Client: Which surface of the target does this binder cover?

Consultant: A mostly helical face of a bacterial ACB domain-containing protein, rich in lysines, together with an adjoining loop that carries two phenylalanines.

Client: Here is the target sequence: MSDTKKKFEAAAAAVLKAKKDPGSDMKLKLYAHYKQGTEGDVQGDKPGFTDFVNRAKYEAWAKLKGMSADDAQNAYIKLVDRITRE

And here is the starting design, a 91-residue minibinder: SEKEELLKVYYSLLKSIIPEPSPSSAEIVNKFLEENKGTEKAKLMMEFVDLSNEMFSLISKIADNPDDEELKRKQKEVEKKVEEVFEKVFA

Folding the sequences together gives this model.
């Protein structure tokens, strides 16, 4: 297991213990980077207009298309670090 | 109820830290529109959907530009409209 992957898994566990709601913008960023870091580029068809939460999640993940697993995991770690310092 | 189901969709965003699929709002919305076809409630539901998509578009822009205070003000304004229309849909 790479050093980045170990830190990423630790960050995922730590974010569940955050005392303060990081806000919807940060939650979408966390979701997107987690998916890119674990599953790669966005998969499946874009959800329709009336499926608005899943549509937002899909669009956030799609923005990261082409980002490597290491880069996505490092970005996730940084996001969690910012959340847990607040 | 349809109201409770849509609240669960919104609450699923609160759990976006956990990378699980959210419940779909599409079936709830489409059923509501069919049941209320041609009524003011159907019009209000479509307004709610439009505002929800606008709100999430703003949230996405804020994620890209976290220091943009004008985007944050716009998002709060749209969020308030979403809440107001949501209550009218189920009033």
């Amino acid at each position: 297991m790479s050093d980045t992957k170990k830190k990423f898994e630790a960050a995922a566990a730590a974010v569940l213990k955050a005392k303060k709601d990081p806000g919807s913008d940060m939650k979408l960023k966390l979701y997107a980077h987690y998916k890119q870091g674990t599953e790669g580029d966005v998969q499946g068809d874009k959800p329709g207009f009336t499926d608005f939460v899943n549509r937002a999640k899909y669009e956030a993940w799609a923005k990261l298309k082409g980002m490597s697993a290491d880069d996505a995991q490092n970005a996730y770690i940084k996001l969690v670090d910012r959340i847990t310092r607040e | 109820s349809e109201k409770e189901e849509l609240l669960k969709v919104y609450y699923s965003l609160l759990k976006s830290i956990i990378p699980e699929p959210s419940p779909s709002s599409a079936e709830i919305v489409n059923k509501f529109l069919e049941e209320n076809k041609g009524t003011e409630k159907a019009k209000l539901m479509m307004e709610f959907v439009d505002l929800s998509n606008e709100m999430f578009s703003l949230i996405s822009k804020i994620a890209d530009n976290p220091d943009d205070e004008e985007l944050k003000r716009k998002q709060k304004e749209v969020e308030k409209k979403v809440e107001e229309v949501f209550e009218k849909v189920f009033a």

How is each mutant judged?

Consultant: Against the current lead, the best design so far, on which it is built. All structures and outcomes here are computed predictions, with nothing measured in a lab.

Client: L14, in the binder's first helix, only grazes target D21 and K27. With L14K, is the binder predicted to become less sticky?

Consultant: No, it is predicted to be stickier, and L14K becomes the current lead. K14 makes a backbone hydrogen bond to target K27, and binder L13 now packs against K27 too. Since the bond uses the backbone, the benefit may come from how this stretch settles.

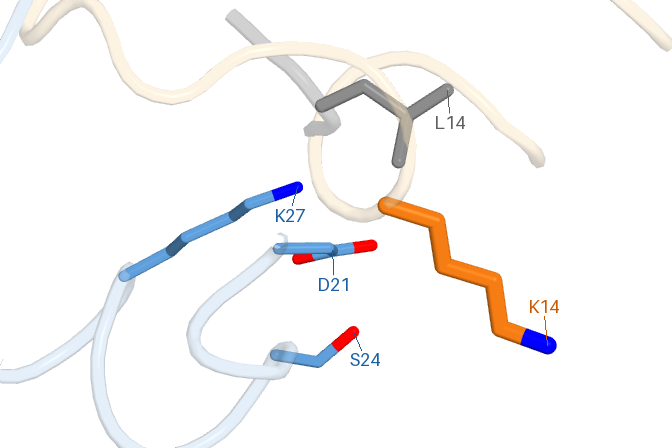
L14K beside target D21, S24 and K27, with the old side chain gray, the new one orange and target residues blue. The close-ups each come from a single predicted structure, whose polar contacts are dashed; the text follows the consensus of the predictions, so the two can differ.

Client: Binder N30, in helix 2, just brushes target T50. Could you check whether N30H gives the target a stronger predicted partner?

Consultant: No, an equivalent one in the model, so the lead stays. H30 hydrogen-bonds to T50 and rests against it, but these added contacts bring no evident advantage.

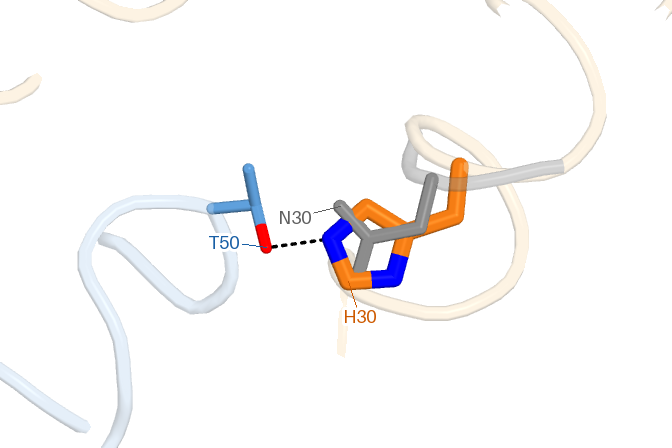
N30H beside target T50.

Client: Binder S25, in helix 2, hydrogen-bonds to the backbone of target T50 and F52, lies against F52, and bonds to D51 through its own backbone. Does S25L cost us any binding?

Consultant: Yes, predicted binding drops. Leucine keeps the D51 bond and F52 packing, but has no hydroxyl for the other bonds, and binder A26 also loses its backbone bond to T50. Serine probably pins this target loop in place.

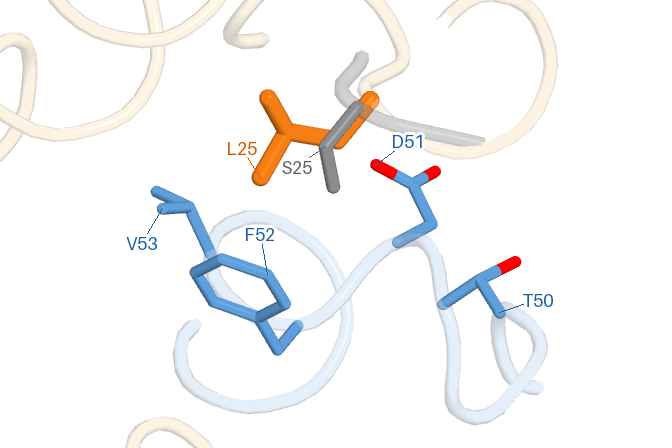
S25L with target T50, D51, F52 and V53.

Client: Binder S12, in helix 1, hardly reaches target V53, while P19, in the following loop, sits against target Y31 and Y34. Does S12L+P19I make the binder less sticky?

Consultant: Yes, it is predicted to be far less sticky, and no reliable bound arrangement emerges. Proline's rigidity may shape the loop for those tyrosines, or leucine may crowd the interface; the two effects can't be separated.

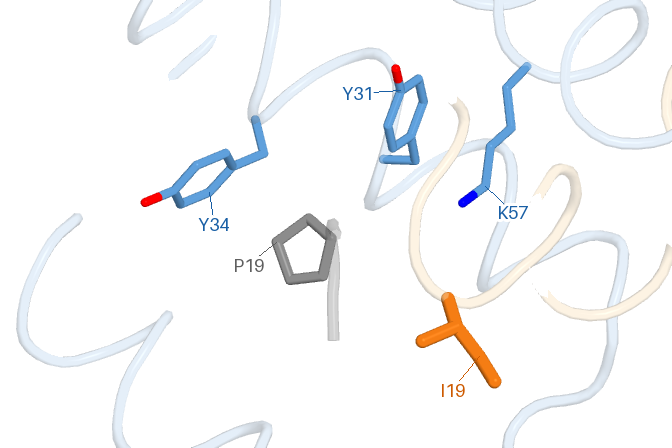
P19I placed on the earlier design's pose, with target Y31, Y34 and K57.

Client: Binder S25 bonds to the target's T50 to F52 stretch, and D64, in helix 3, forms a salt bridge with target K63. Would S25Y+D64Q make a stronger partner?

Consultant: No, a far weaker one is predicted, with no trustworthy placement on the target. As with leucine, a bulky residue at 25 probably can't reproduce serine's close bonds, though removing the charge at 64 may contribute.

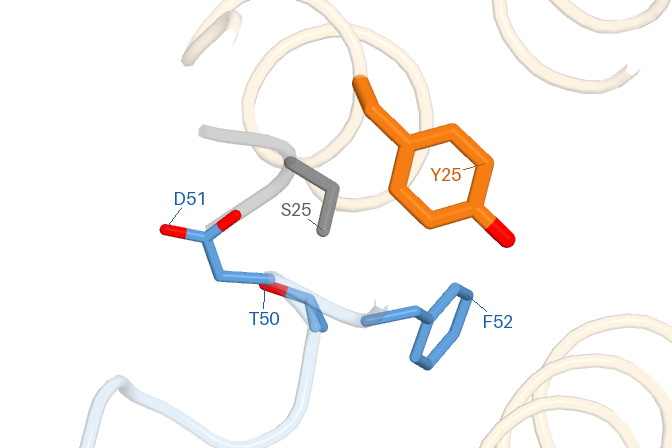
S25Y with target T50, D51 and F52.

Client: Binder loop residue I18 leans on target L16. Is there a binding cost to I18W?

Consultant: No cost; predicted binding holds, and the lead is unchanged. Tryptophan leans on L16 as well, suggesting there is room for a larger hydrophobic group but little more to grip.

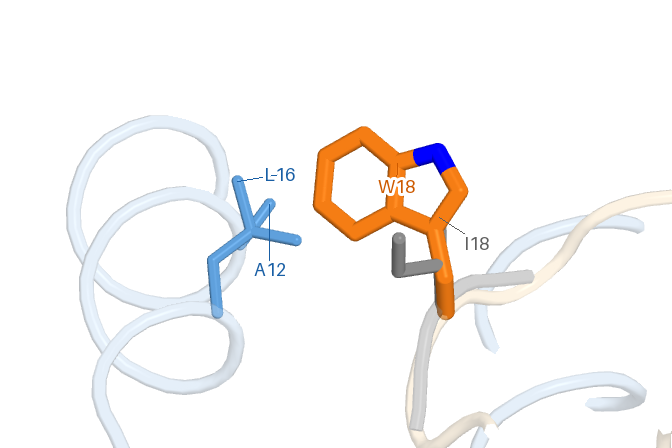
I18W near target A12 and L16.

Client: Binder loop residue S16 skims target K27, and F48, in helix 3, packs against target F52. With S16F+F48Y, does the binder become less sticky?

Consultant: No, it is modelled as about equally sticky, so neither substitution is kept. F16 meets target K27, L28 and K57, and Y48 still meets F52. However, binder L13 loses K27 and L28, and binder S22 loses target V53, so the mutant may simply trade contacts.

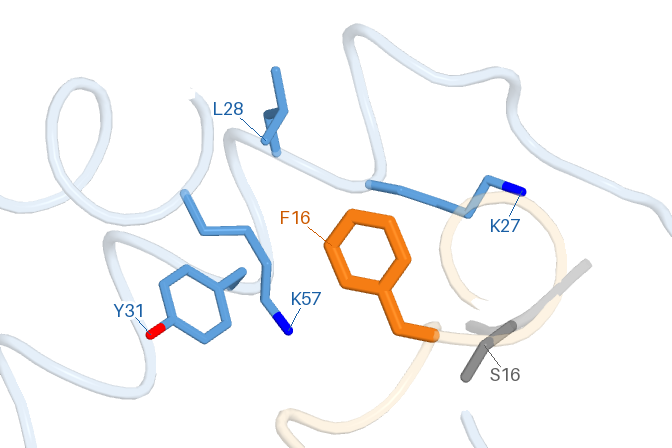
S16F among target K27, L28, Y31 and K57.

Client: Binder F56, in helix 3, nestles against target F52, V53 and A56. Does F56D give the target a stronger partner than the current lead?

Consultant: No, a much weaker one by prediction, without a dependable docked structure. Aspartate removes a broad nonpolar surface and would put a charge against a hydrophobic patch, where shedding its water is likely costly.

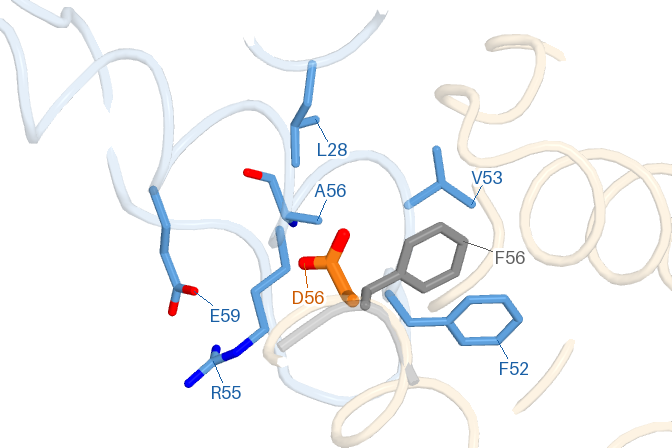
F56D placed on the earlier design's pose, with target residues including F52, V53 and A56.

Client: Binder V9, in helix 1, touches target V53. Do we give up any binding with V9M?

Consultant: No, computed binding is about level, and the lead keeps valine. Methionine only grazes V53, and binder A63 loses its backbone bond to target K29, so neither contact seems decisive.

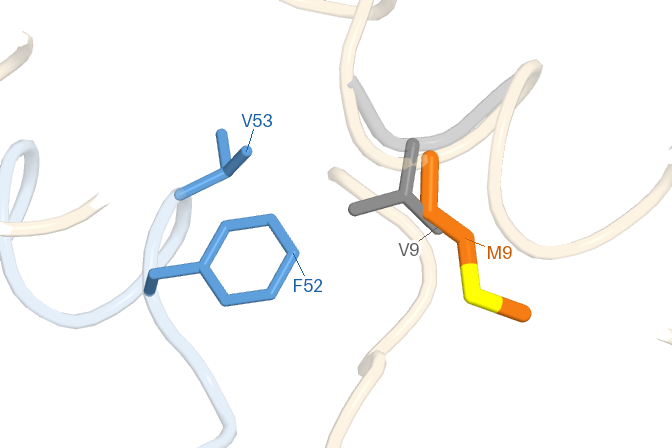
V9M near target F52 and V53.

Client: Binder V49, in helix 3, fits against target F49 and T50. Is the V49Y mutant less sticky?

Consultant: Yes, far less sticky in the prediction, which can't place the binder with confidence. A compact valine probably suits the space beside this target loop, while a tyrosine ring would overfill it.

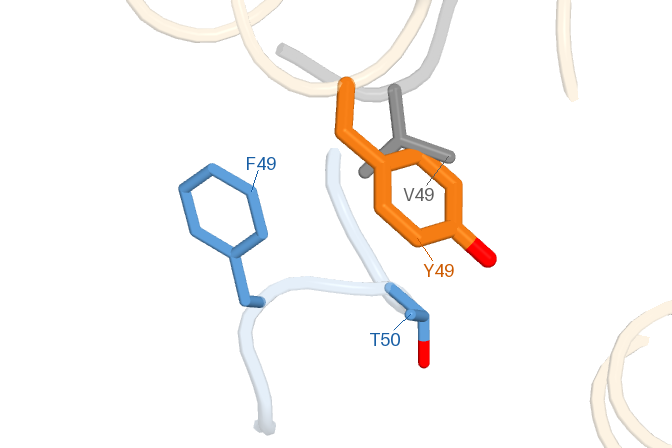
V49Y placed on the earlier design's pose, with target F49 and T50.

Client: In binder helix 1, L6 lightly touches target F52, and K14 has its backbone bond to target K27. Would L6P+K14E be a stronger partner?

Consultant: No, it is expected to be far weaker, and its bound position is uncertain. Proline may break the helix, and glutamate reverses the charge near target D21. Either or both could be responsible.

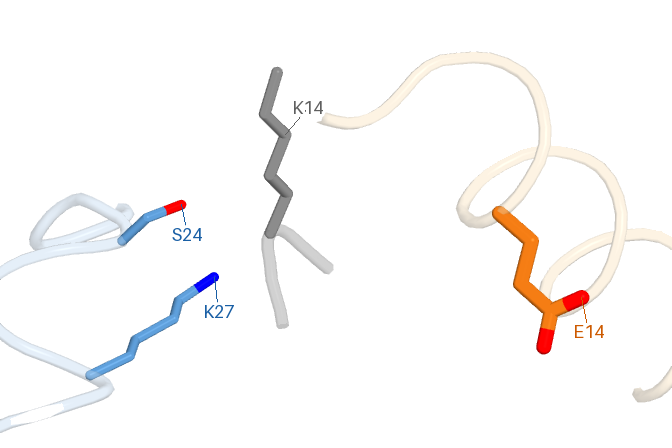
K14E placed on the earlier design's pose, with target S24 and K27.

Client: Binder N53, in helix 3, lies against target F49 and hydrogen-bonds to its backbone. Does N53W cost us anything?

Consultant: Yes, a great deal of predicted binding is lost, and no convincing complex appears. Tryptophan is probably too large for this spot and unable to match asparagine's hydrogen-bond geometry.

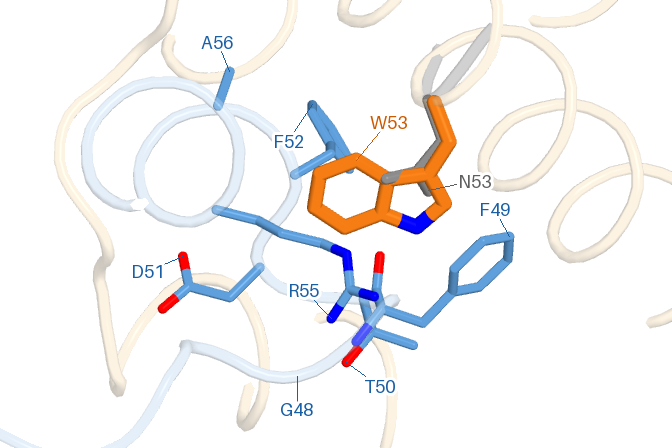
N53W placed on the earlier design's pose, with target residues including F49, T50 and F52.

Client: Binder loop residue P21 makes only glancing contact with target K57. With P21E, does the binder become less sticky?

Consultant: No, predicted stickiness rises, making L14K+P21E the current lead. E21 still hardly touches K57, but its neighbours rearrange. Binder L13 leaves its packing against target K27 and L28 for V53, the backbone bond to K27 passes from binder K14 to K15, and binder I18 reaches K27. A more flexible loop or attraction to the target's lysines might help, though the contacts don't settle why.

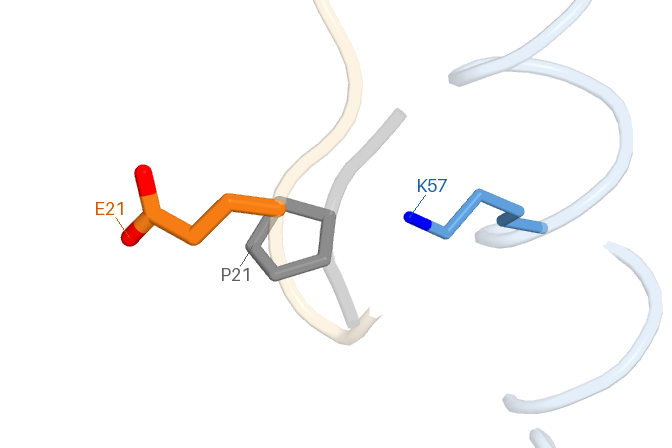
P21E near target K57.

Client: Binder I59, in helix 3, rests on target S24 and D25. Could you check whether I59Q makes a stronger partner?

Consultant: No, the modelled partner is weaker. Glutamine keeps only D25, and contacts shift elsewhere, with binder L13 regaining target L28 and binder I18 losing target K27. Isoleucine's branched, nonpolar shape probably seats better on this target helix.

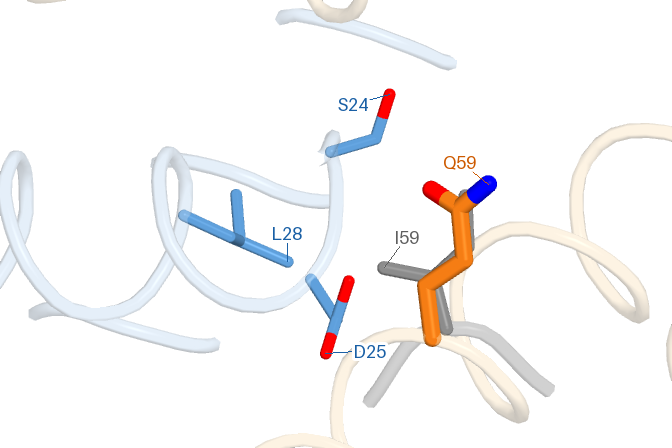
I59Q with target S24, D25 and L28.

Client: Binder loop residue S22 hydrogen-bonds to target K57 and, through its backbone, to target N54. Does S22E carry a binding cost?

Consultant: Yes, binding is predicted to fall. Glutamate loses both bonds and merely brushes those residues, although binder I18 and P19 pick up packing nearby. Serine's short reach apparently matters more than offering K57 an opposite charge.

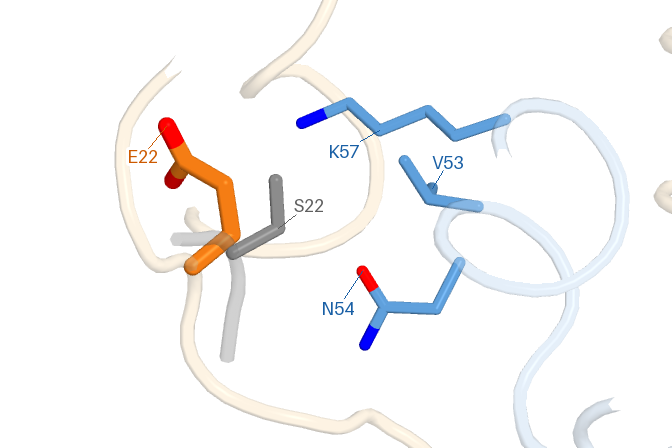
S22E with target V53, N54 and K57.

Client: In binder helix 3, D50 scarcely meets target F49, and S52 sits against target F52. Does D50M+S52A leave the binder less sticky?

Consultant: No, it is computed to be stickier, and both substitutions join the current lead. M50 packs against F49, while A52 keeps the F52 contact. Binder L6 gains target F52 and L13 gains packing with target S24 and K27, as binder V9 and L13 leave V53. More nonpolar surface plausibly suits the two phenylalanines, but neither substitution can be credited alone.

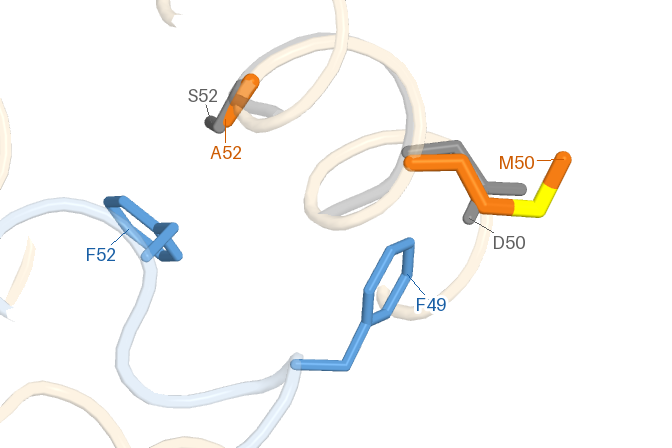
D50M+S52A with target F49 and F52.

Client: Binder loop residue E20 makes a backbone bond to target K57, and F86, in helix 4, has no consistent target contact. Does E20G+F86L cost us any binding?

Consultant: Yes, expected binding declines, so the lead stands. G20 keeps the backbone bond, but binder I17 loses target P22. Glycine may loosen the loop or remove a useful charge, and leucine may disturb the binder's own packing; the cause remains open.

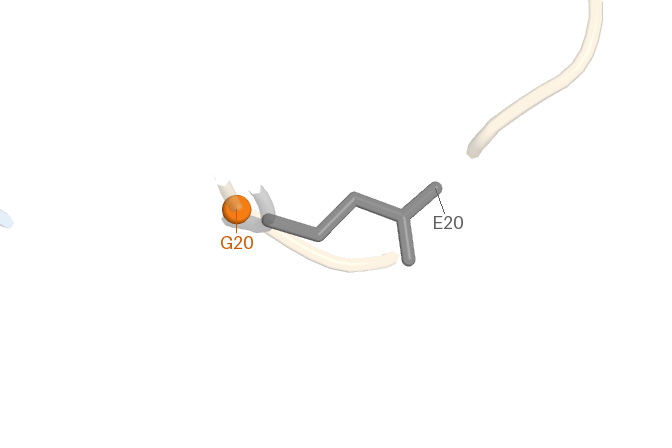
Close-up of E20G in the binder.

Client: Which design comes out best overall?

Consultant: L14K+P21E+D50M+S52A, which has a confidently modelled interface and is predicted to bind far better than the start. Its sequence is: SEKEELLKVYYSLKKSIIPEESPSSAEIVNKFLEENKGTEKAKLMMEFVMLANEMFSLISKIADNPDDEELKRKQKEVEKKVEEVFEKVFA

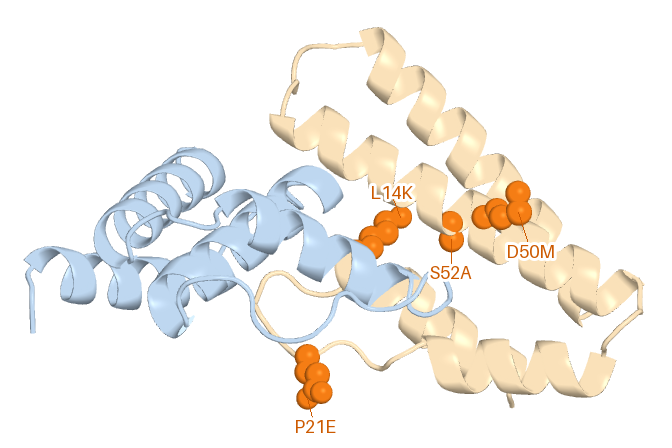
The whole final complex, with the target pale blue, the binder pale orange and the side chains of L14K+P21E+D50M+S52A as orange spheres.

Client: So what does this target want from a binder?

Consultant: The predictions favor a fitted nonpolar surface over target F49, F52, V53 and A56. On the binder, that means aromatic F56, compact V49 and the pair M50 and A52, with branched I59 farther along against target S24 and D25.

They also favor small polar side chains where hydrogen bonds are close: binder S25 and N53 for the target backbone from F49 to F52, and S22 for target N54 and K57. Lysine at binder position 14 and glutamate at 21 are preferred, perhaps for how they settle the region facing target K27.

They argue against bulk at binder positions 25, 49 and 53, a negative charge at 22 or 56, and glutamine at 59. Proline in helix 1, replacing P19 and glycine at 20 are suspect too, though each appears only alongside another substitution. Larger side chains at 9, 16, 18 and 30 are tolerated without a predicted gain, so extra contact alone is no reason to keep one.